A nanobody against a heavy metal transporter from Actinomycetaceae

The target, a heavy metal transporter from Actinomycetaceae or possibly one domain of it: MALDRTVELYVDGMTCSHCVASVTEELKEVEGVSNVEVILKANKTSLITVHTQTGVDDDALKDAISEAGYTLTEIKRDF

The starting nanobody, numbered sequentially along its chain: QVQLQESGGGLVQPGGSLRLSCAASGTDLAYNDVGWYRQAPGKERELVASIYKNDGIAYAESVEGRFTISRDNVKNTLYLQMNSLKPEDTAMYYCRDDTRDSWGQGTQVTVSS

Predicted structure:
């Protein structure tokens, strides 16, 4: 039975579609991530919603954002 | 040769809906980053929505919750479902294969009472 849980990431530094491509690539490699949705707010803090059925590790998410070259400022969970 | 053909634009009243289609040939959308862009009179072309080869999705803040991007890999077609349309959404809408740096010719969307 699948649960669709979400983690909201607040990320500074993303400005364009290519930035989002890099971030989604890194996030999709994190164990437990089933999909990624982004609300791009260029020159502001963008919202990334990570979908998971099994859960994801906060440090893994932070590392993925850092690998893509951006700054994770806040994590919010619904679980 | 990459060809992208948009369709589905038109005139619609505020609060209405349209579904844009982008049929692709010469490229396989399933393996590329693809998206919808728009350009209103007097403004620069802006991102509306993208879907990436890893199935990740991005939306511009202005369309959050109203537009939905999707891709049919069998038909090699990109879609944009536009709900709750506003006059501000009036623009020429372009399909783009970001990976191949290829653009369609555009389809006009006009939201007016």
């Amino acid at each position: 039975m699948a649960l669709d849980r979400t983690v909201e990431l607040y990320v500074d530094g993303m400005t364009c579609s290519h930035c989002v491509a890099s971030v989604t690539e890194e996030l999709k490699e994190v164990e437990g991530v089933s999909n990624v949705e982004v609300i791009l707010k260029a020159n502001k803090t963008s919202l990334i919603t990570v979908h998971t059925q099994t859960g994801v590790d906060d440090d893994a998410l932070k590392d993925a954002i850092s690998e893509a070259g951006y700054t994770l400022t806040e994590i919010k969970r619904d679980f | 040769q990459v060809q992208l053909q948009e369709s589905g634009g038109g005139l619609v009243q505020p609060g209405g809906s349209l579904r844009l289609s982008c049929a692709a040939s010469g490229t396989d959308l399933a393996y590329n980053d693809v998206g919808w862009y728009r350009q209103a009179p007097g403004k620069e072309r802006e991102l509306v929505a993208s879907i990436y080869k890893n199935d990740g999705i991005a939306y511009a803040e202005s369309v959050e919750g109203r537009f939905t991007i999707s891709r049919d890999n069998v038909k090699n077609t990109l879609y944009l479902q536009m709900n709750s349309l506003k006059p501000e959404d009036t623009a020429m809408y372009y399909c783009r294969d970001d990976t191949r740096d290829s653009w369609g010719q555009g389809t006009q969307v006009t939201v007016s009472s």

All structures here were computer models of target and binder together, and every outcome was a prediction, not a measurement.

The first step, N54H/D55Y/Y59I in the binder's CDR2 loop, was predicted to destabilize the complex relative to the starting design. N54 had hydrogen-bonded to T24 and K28 on the target's helix, whereas histidine made no lasting contact. Y55 picked up target K28 and V36, and I59 kept its backbone bonds to the target's strand at V38 and L40. Binder S50 and Y52 lost side-chain bonds to target S17, although binder Y37 gained one. The losses apparently outweighed the gains, and the starting design remained the current lead.

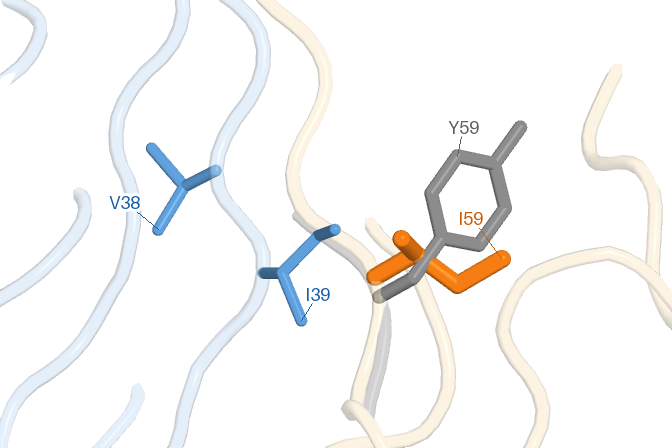
Y59I beside target V38 and I39, with the old side chain in gray, the new one in orange and target residues in blue. Only one of the repeated predictions is pictured each time, with dashes for its possible hydrogen bonds; only those that persist from model to model count as bonds in the text.

Next came Y52S/A58M/Y59L, which was predicted to destabilize the complex severely. The variant could not be placed reliably on the target. In the current lead, Y52 lay over target V20 and A21 and bonded to S17, while A58 sat against V20. Serine may have left a gap, or methionine may have been too long, but the effects could not be separated.

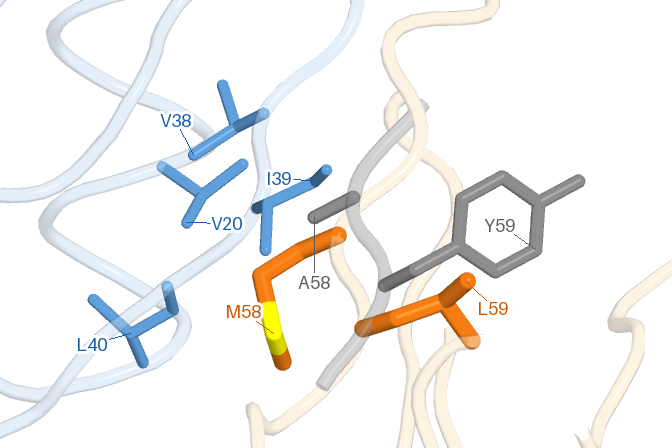
Y59L and A58M with target V20, V38, I39 and L40.

A58D, tried alone, was also strongly destabilizing in the prediction, and again no dependable binding mode emerged. Alanine's methyl group had faced target V20. An aspartate there would probably have to shed water with no polar partner to compensate, which suggested a nonpolar site.

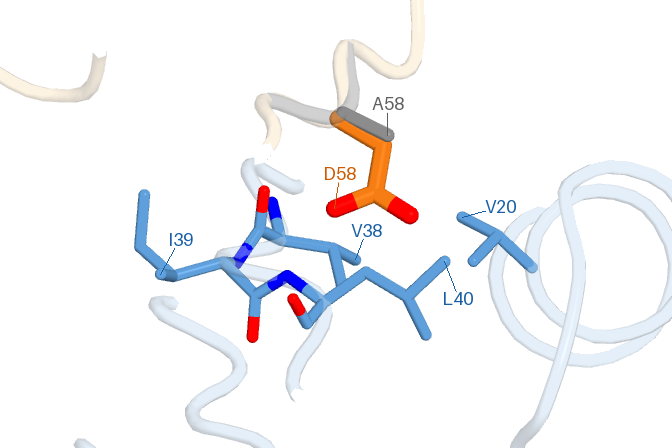
A58D laid onto the earlier design's pose, near target V20, V38, I39 and L40.

The fourth step, Y52F/I57L/D101E, was predicted to stabilize the complex. Without its hydroxyl, residue 52 gave up its bonds to target S17, but the ring kept V20 and A21 and now reached T24. L57 preserved the backbone pairing with target V36 and V38 and added side-chain contact with E37. Residue 101, in CDR3, had no steady contact in either form. Binder S50 and N54 lost bonds to target S17 and T24, respectively, so improved packing seemed to outweigh lost hydrogen bonds. All three substitutions were carried forward.

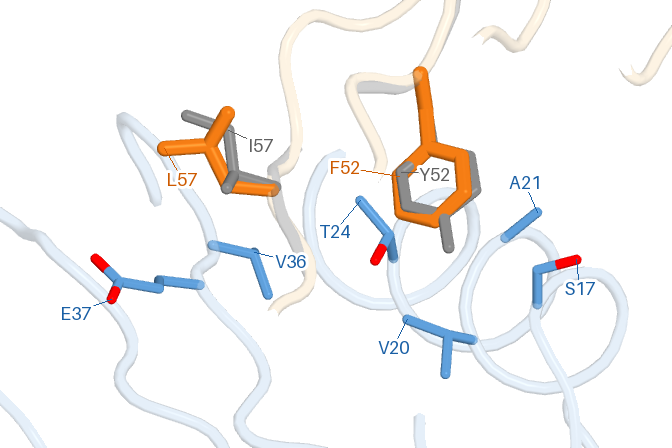
Y52F and I57L with target S17, V20, A21, T24, V36 and E37.

On that background, A58V was predicted to stabilize the complex further. Alanine had touched only target V20, while valine reached both V20 on the helix and V38 on the strand, and binder N54 regained its bond to target T24. The branched side chain probably filled the nonpolar space between helix and strand more completely. This variant became the current lead.

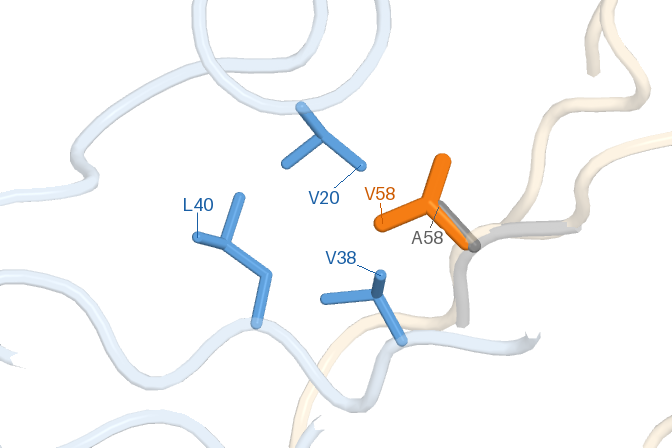
A58V with target V20, V38 and L40.

With F52L/G56P/D98E, the complex was predicted to become less stable. Leucine held target A21 and T24 but let go of V20. Proline met target T24, K28 and V36, where glycine had only skimmed the strand, yet nearby binder N54 lost its T24 bond and its packing against K28, and Y59 left target E37. Residue 98 merely grazed target S17, before and after. A smaller side chain at 52 and a stiffer loop were both plausible causes, and none of the substitutions was kept.

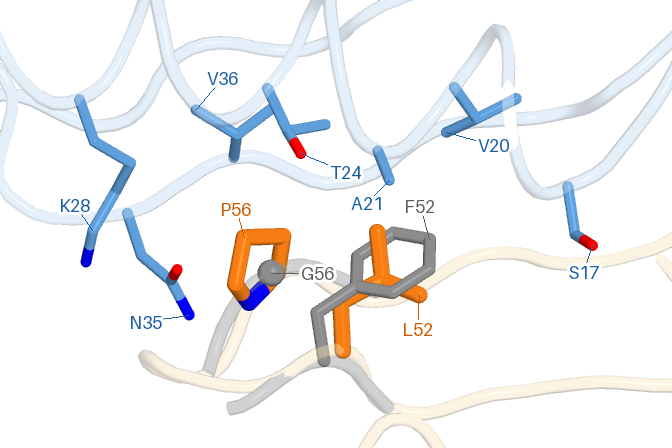
F52L and G56P with target S17, V20, A21, T24, K28, N35 and V36.

The seventh step, F52Y/L57I/V58A, was predicted to destabilize the complex greatly. It restored the starting CDR2. Hydrogen bonds to target S17 returned, from Y52 and D98, but residue 52 no longer reached target T24, residues 57 and 59 lost E37, and residue 58 lost V38. Polar bonds to S17 appeared to be a poor exchange for that packing.

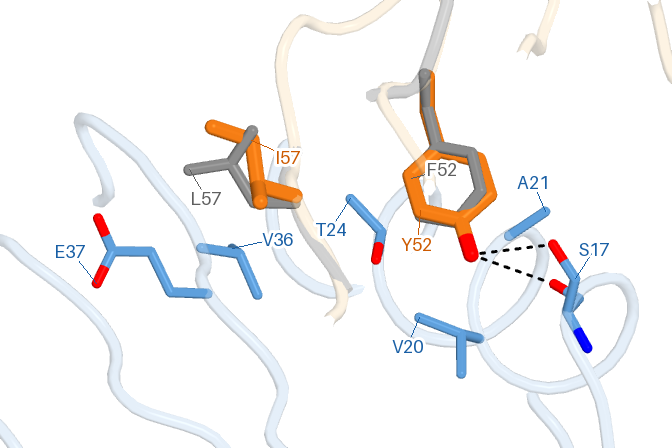
F52Y and L57I with target S17, V20, A21, T24, V36 and E37.

A large predicted loss of stability followed S50Y/F52I/V58F, for which no trustworthy arrangement was found. S50 had sat just within reach of target S17, and V58 had fitted against V20 and V38. Aromatic rings at both positions may have overcrowded the interface, while isoleucine removed the flat ring that had covered the helix.

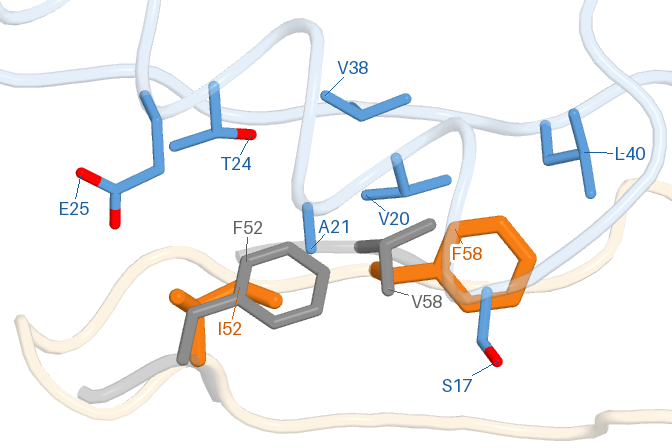
V58F and F52I with target S17, V20, A21, T24, E25, V38 and L40.

D28A/Y31H/V58A was predicted to destabilize the complex. Binder positions 28 and 31, in CDR1, made no steady contact before or after. Alanine at 58 lost target V38, and binder N54 lost its bond to target T24. This mirrored the fifth step, making the loss of valine the likeliest cause.

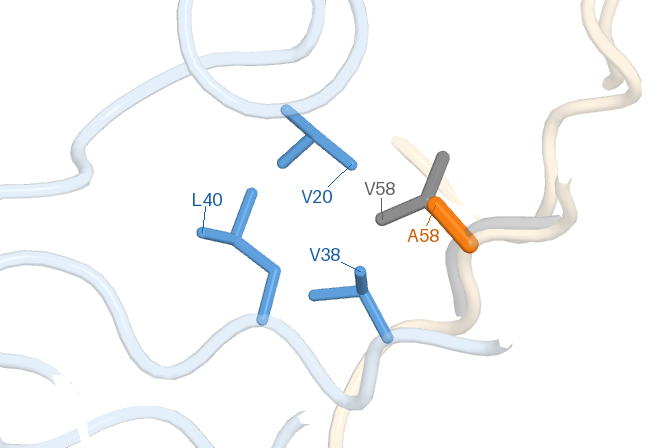
V58A with target V20, V38 and L40.

The single CDR1 substitution D33N left predicted stability essentially unchanged. Aspartate and asparagine both only brushed target A21, so the charge at this peripheral position seemed to matter little. The current lead kept D33.

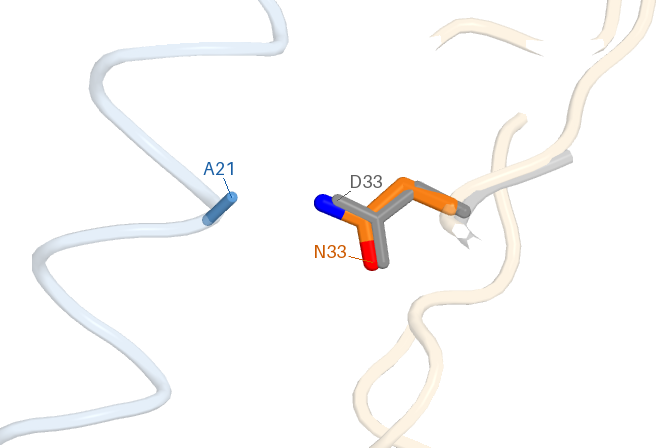
D33N beside target A21.

F52Y on its own was predicted to destabilize the complex sharply. Tyrosine still covered target V20, A21 and T24, and it even added a hydrogen bond to the backbone of S17, so the contacts did not explain the result. Perhaps the hydroxyl cost more to strip of water than its bond repaid. Either way, this step isolated a preference for phenylalanine.

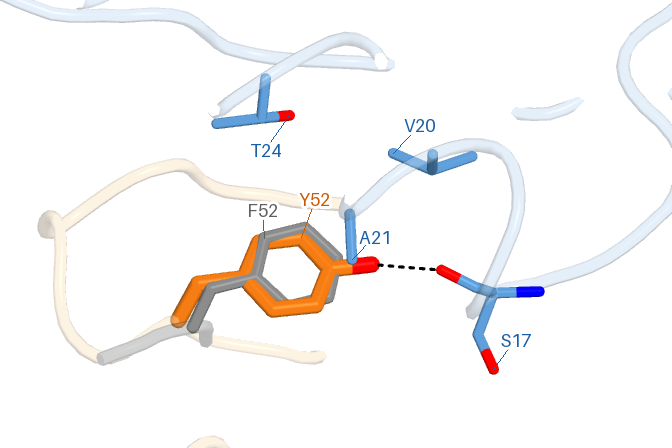
F52Y with target S17, V20, A21 and T24.

For S50M/L57G/Y59L, the prediction was a much less stable complex. M50 rested against target S17, and binder Y37 and D98 gained bonds to that serine. However, G57 lost the backbone bond to target V36 and the contact with E37, and L59 lost E37 too. Binder N54 and D55 also gave up bonds to target T24 and N35, respectively. Flexible glycine may have loosened the strand pairing, and gains at S17 again failed to compensate.

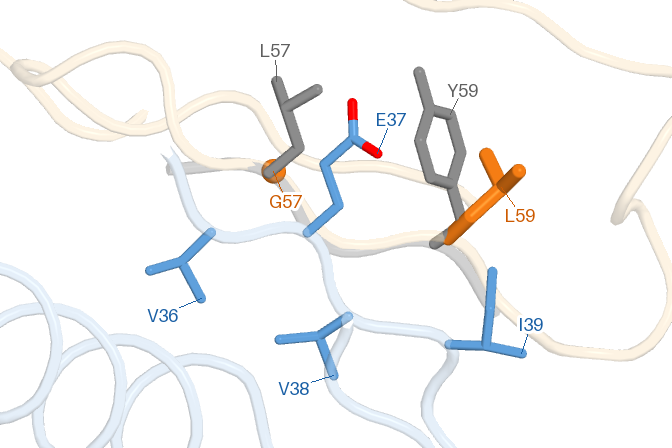
Y59L and L57G with target V36, E37, V38 and I39.

The thirteenth step, L57A/V58D/Y59K, was predicted to be heavily destabilizing, and it yielded no credible model of the bound state. It trimmed the side chain that had met target E37, replaced the ring over I39 with a charged chain, and aimed a carboxylate at V20 and V38. Aspartate at 58 had already been damaging alone, so it may have been enough here.

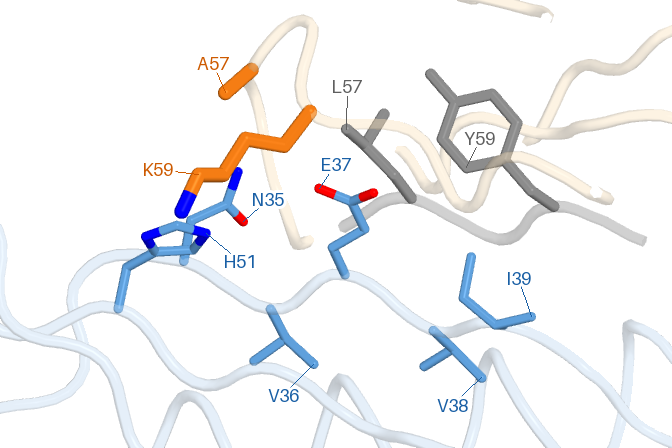
Y59K and L57A laid onto the earlier design's pose, with target N35, V36, E37, V38, I39 and H51.

F52V was by itself predicted to destabilize the complex severely, leaving the binder's position uncertain. Valine was probably too short to span target V20, A21 and T24 as the ring had done. Being nonpolar was evidently not sufficient at this position.

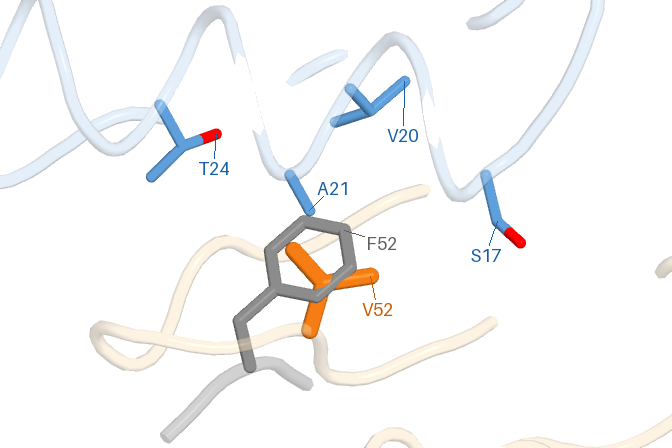
F52V with target S17, V20, A21 and T24.

Predicted stability fell steeply with D55E/L57F/V58S, and the model offered no reliable contacts to compare. D55 had bonded to target N35 through its backbone, which glutamate could in principle also do. Serine placed a small polar group against target V20 and V38, and phenylalanine added bulk beside E37. Given the earlier results at 58, serine was a reasonable suspect, though it was not tested alone.

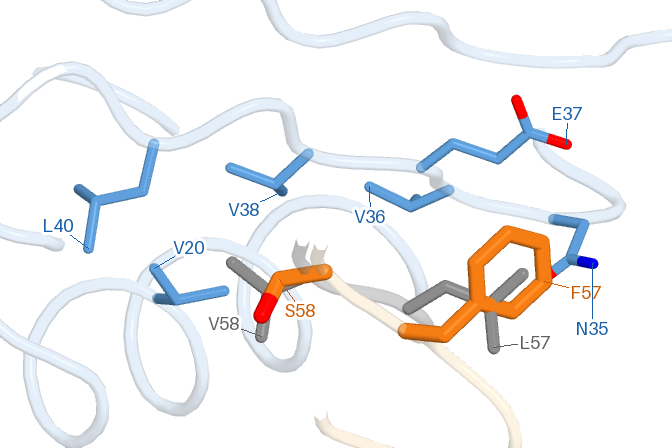
L57F and V58S with target V20, N35, V36, E37, V38 and L40.

S50R/F52G/Y59K was likewise predicted to destabilize the complex greatly, with no convincing placement on the target. Glycine removed the whole side chain that had covered the target's helix, while long, positively charged residues arrived near target S17 and I39. Since even valine had been poorly tolerated at 52, losing the ring could have accounted for the result.

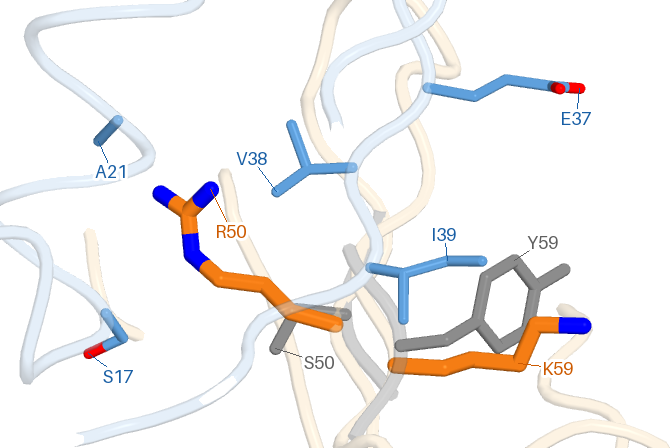
Y59K and S50R with target S17, A21, E37, V38 and I39.

In the seventeenth step, N54M/D55Q/L57D brought a large predicted destabilization, and the binder again found no well-defined position. Methionine lacked the amide with which N54 could bond to target T24, and glutamine altered the residue next to target N35. Aspartate at 57 would have put a negative charge beside target E37, where leucine had rested, so repulsion may have contributed.

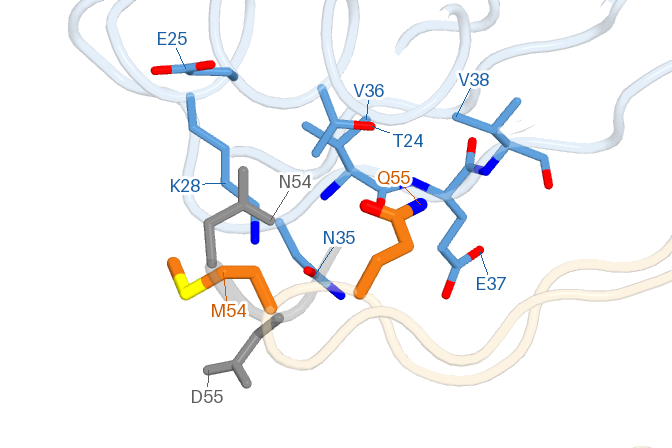
D55Q and N54M with target T24, E25, K28, N35, V36, E37 and V38.

D33N/L57M/Y59F was predicted to stabilize the complex. M57 kept the backbone bonds to target V36 and V38 and the contact with E37. F59 still paired with target V38 and L40 and lay against I39, though it no longer touched E37, and N33 only skimmed target A21. With no new contacts at these positions, the reason for the gain was unclear. D33N had been neutral alone, which pointed toward 57 or 59, where flexible methionine or a less polar ring might have fitted the strand better. All three substitutions were kept.

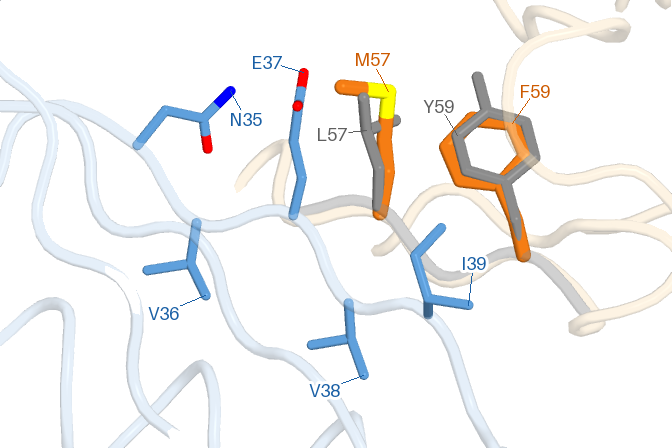
Y59F and L57M with target N35, V36, E37, V38 and I39.

That variant was the best overall. It differed from the start by D33N/Y52F/I57M/A58V/Y59F/D101E and was predicted to form a far more stable complex, with a confidently modeled interface.

Its sequence was: QVQLQESGGGLVQPGGSLRLSCAASGTDLAYNNVGWYRQAPGKERELVASIFKNDGMVFAESVEGRFTISRDNVKNTLYLQMNSLKPEDTAMYYCRDDTRESWGQGTQVTVSS

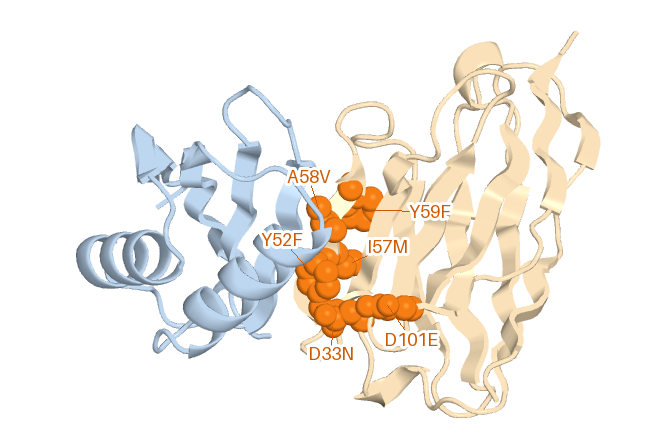
The whole final complex, with the target in pale blue, the binder in pale orange and the side chains that differ from the start as orange spheres.

Taken together, the predictions favored a binder whose CDR2 paired with the target's strand while covering the neighboring helix. The backbone of binder residues 57 and 59 bonded to target V36, V38 and L40. Their side chains did best when sizeable and nonpolar, with methionine or leucine at 57 against E37 and phenylalanine at 59 against I39, although neither position was varied alone. The clearest preferences were for phenylalanine at 52, across target V20, A21 and T24, and valine at 58, between target V20 and V38.

Around that core, the favored design retained N54 against target T24 and K28, and D55 at target N35. Its framework contributed through positions that were never varied: L47 met target S17, E64 met I39, and E61 contacted L40 and K41 and formed a salt bridge with K44.

The predictions argued against adding a hydroxyl at 52 or shrinking that side chain, and against aspartate at 58, where even alanine fell short of valine. Bulky or polar residues at 58, and glycine or an acid at 57, were also disfavored, though only in combinations. Above all, they favored close nonpolar packing and intact strand pairing over extra hydrogen bonds to target S17.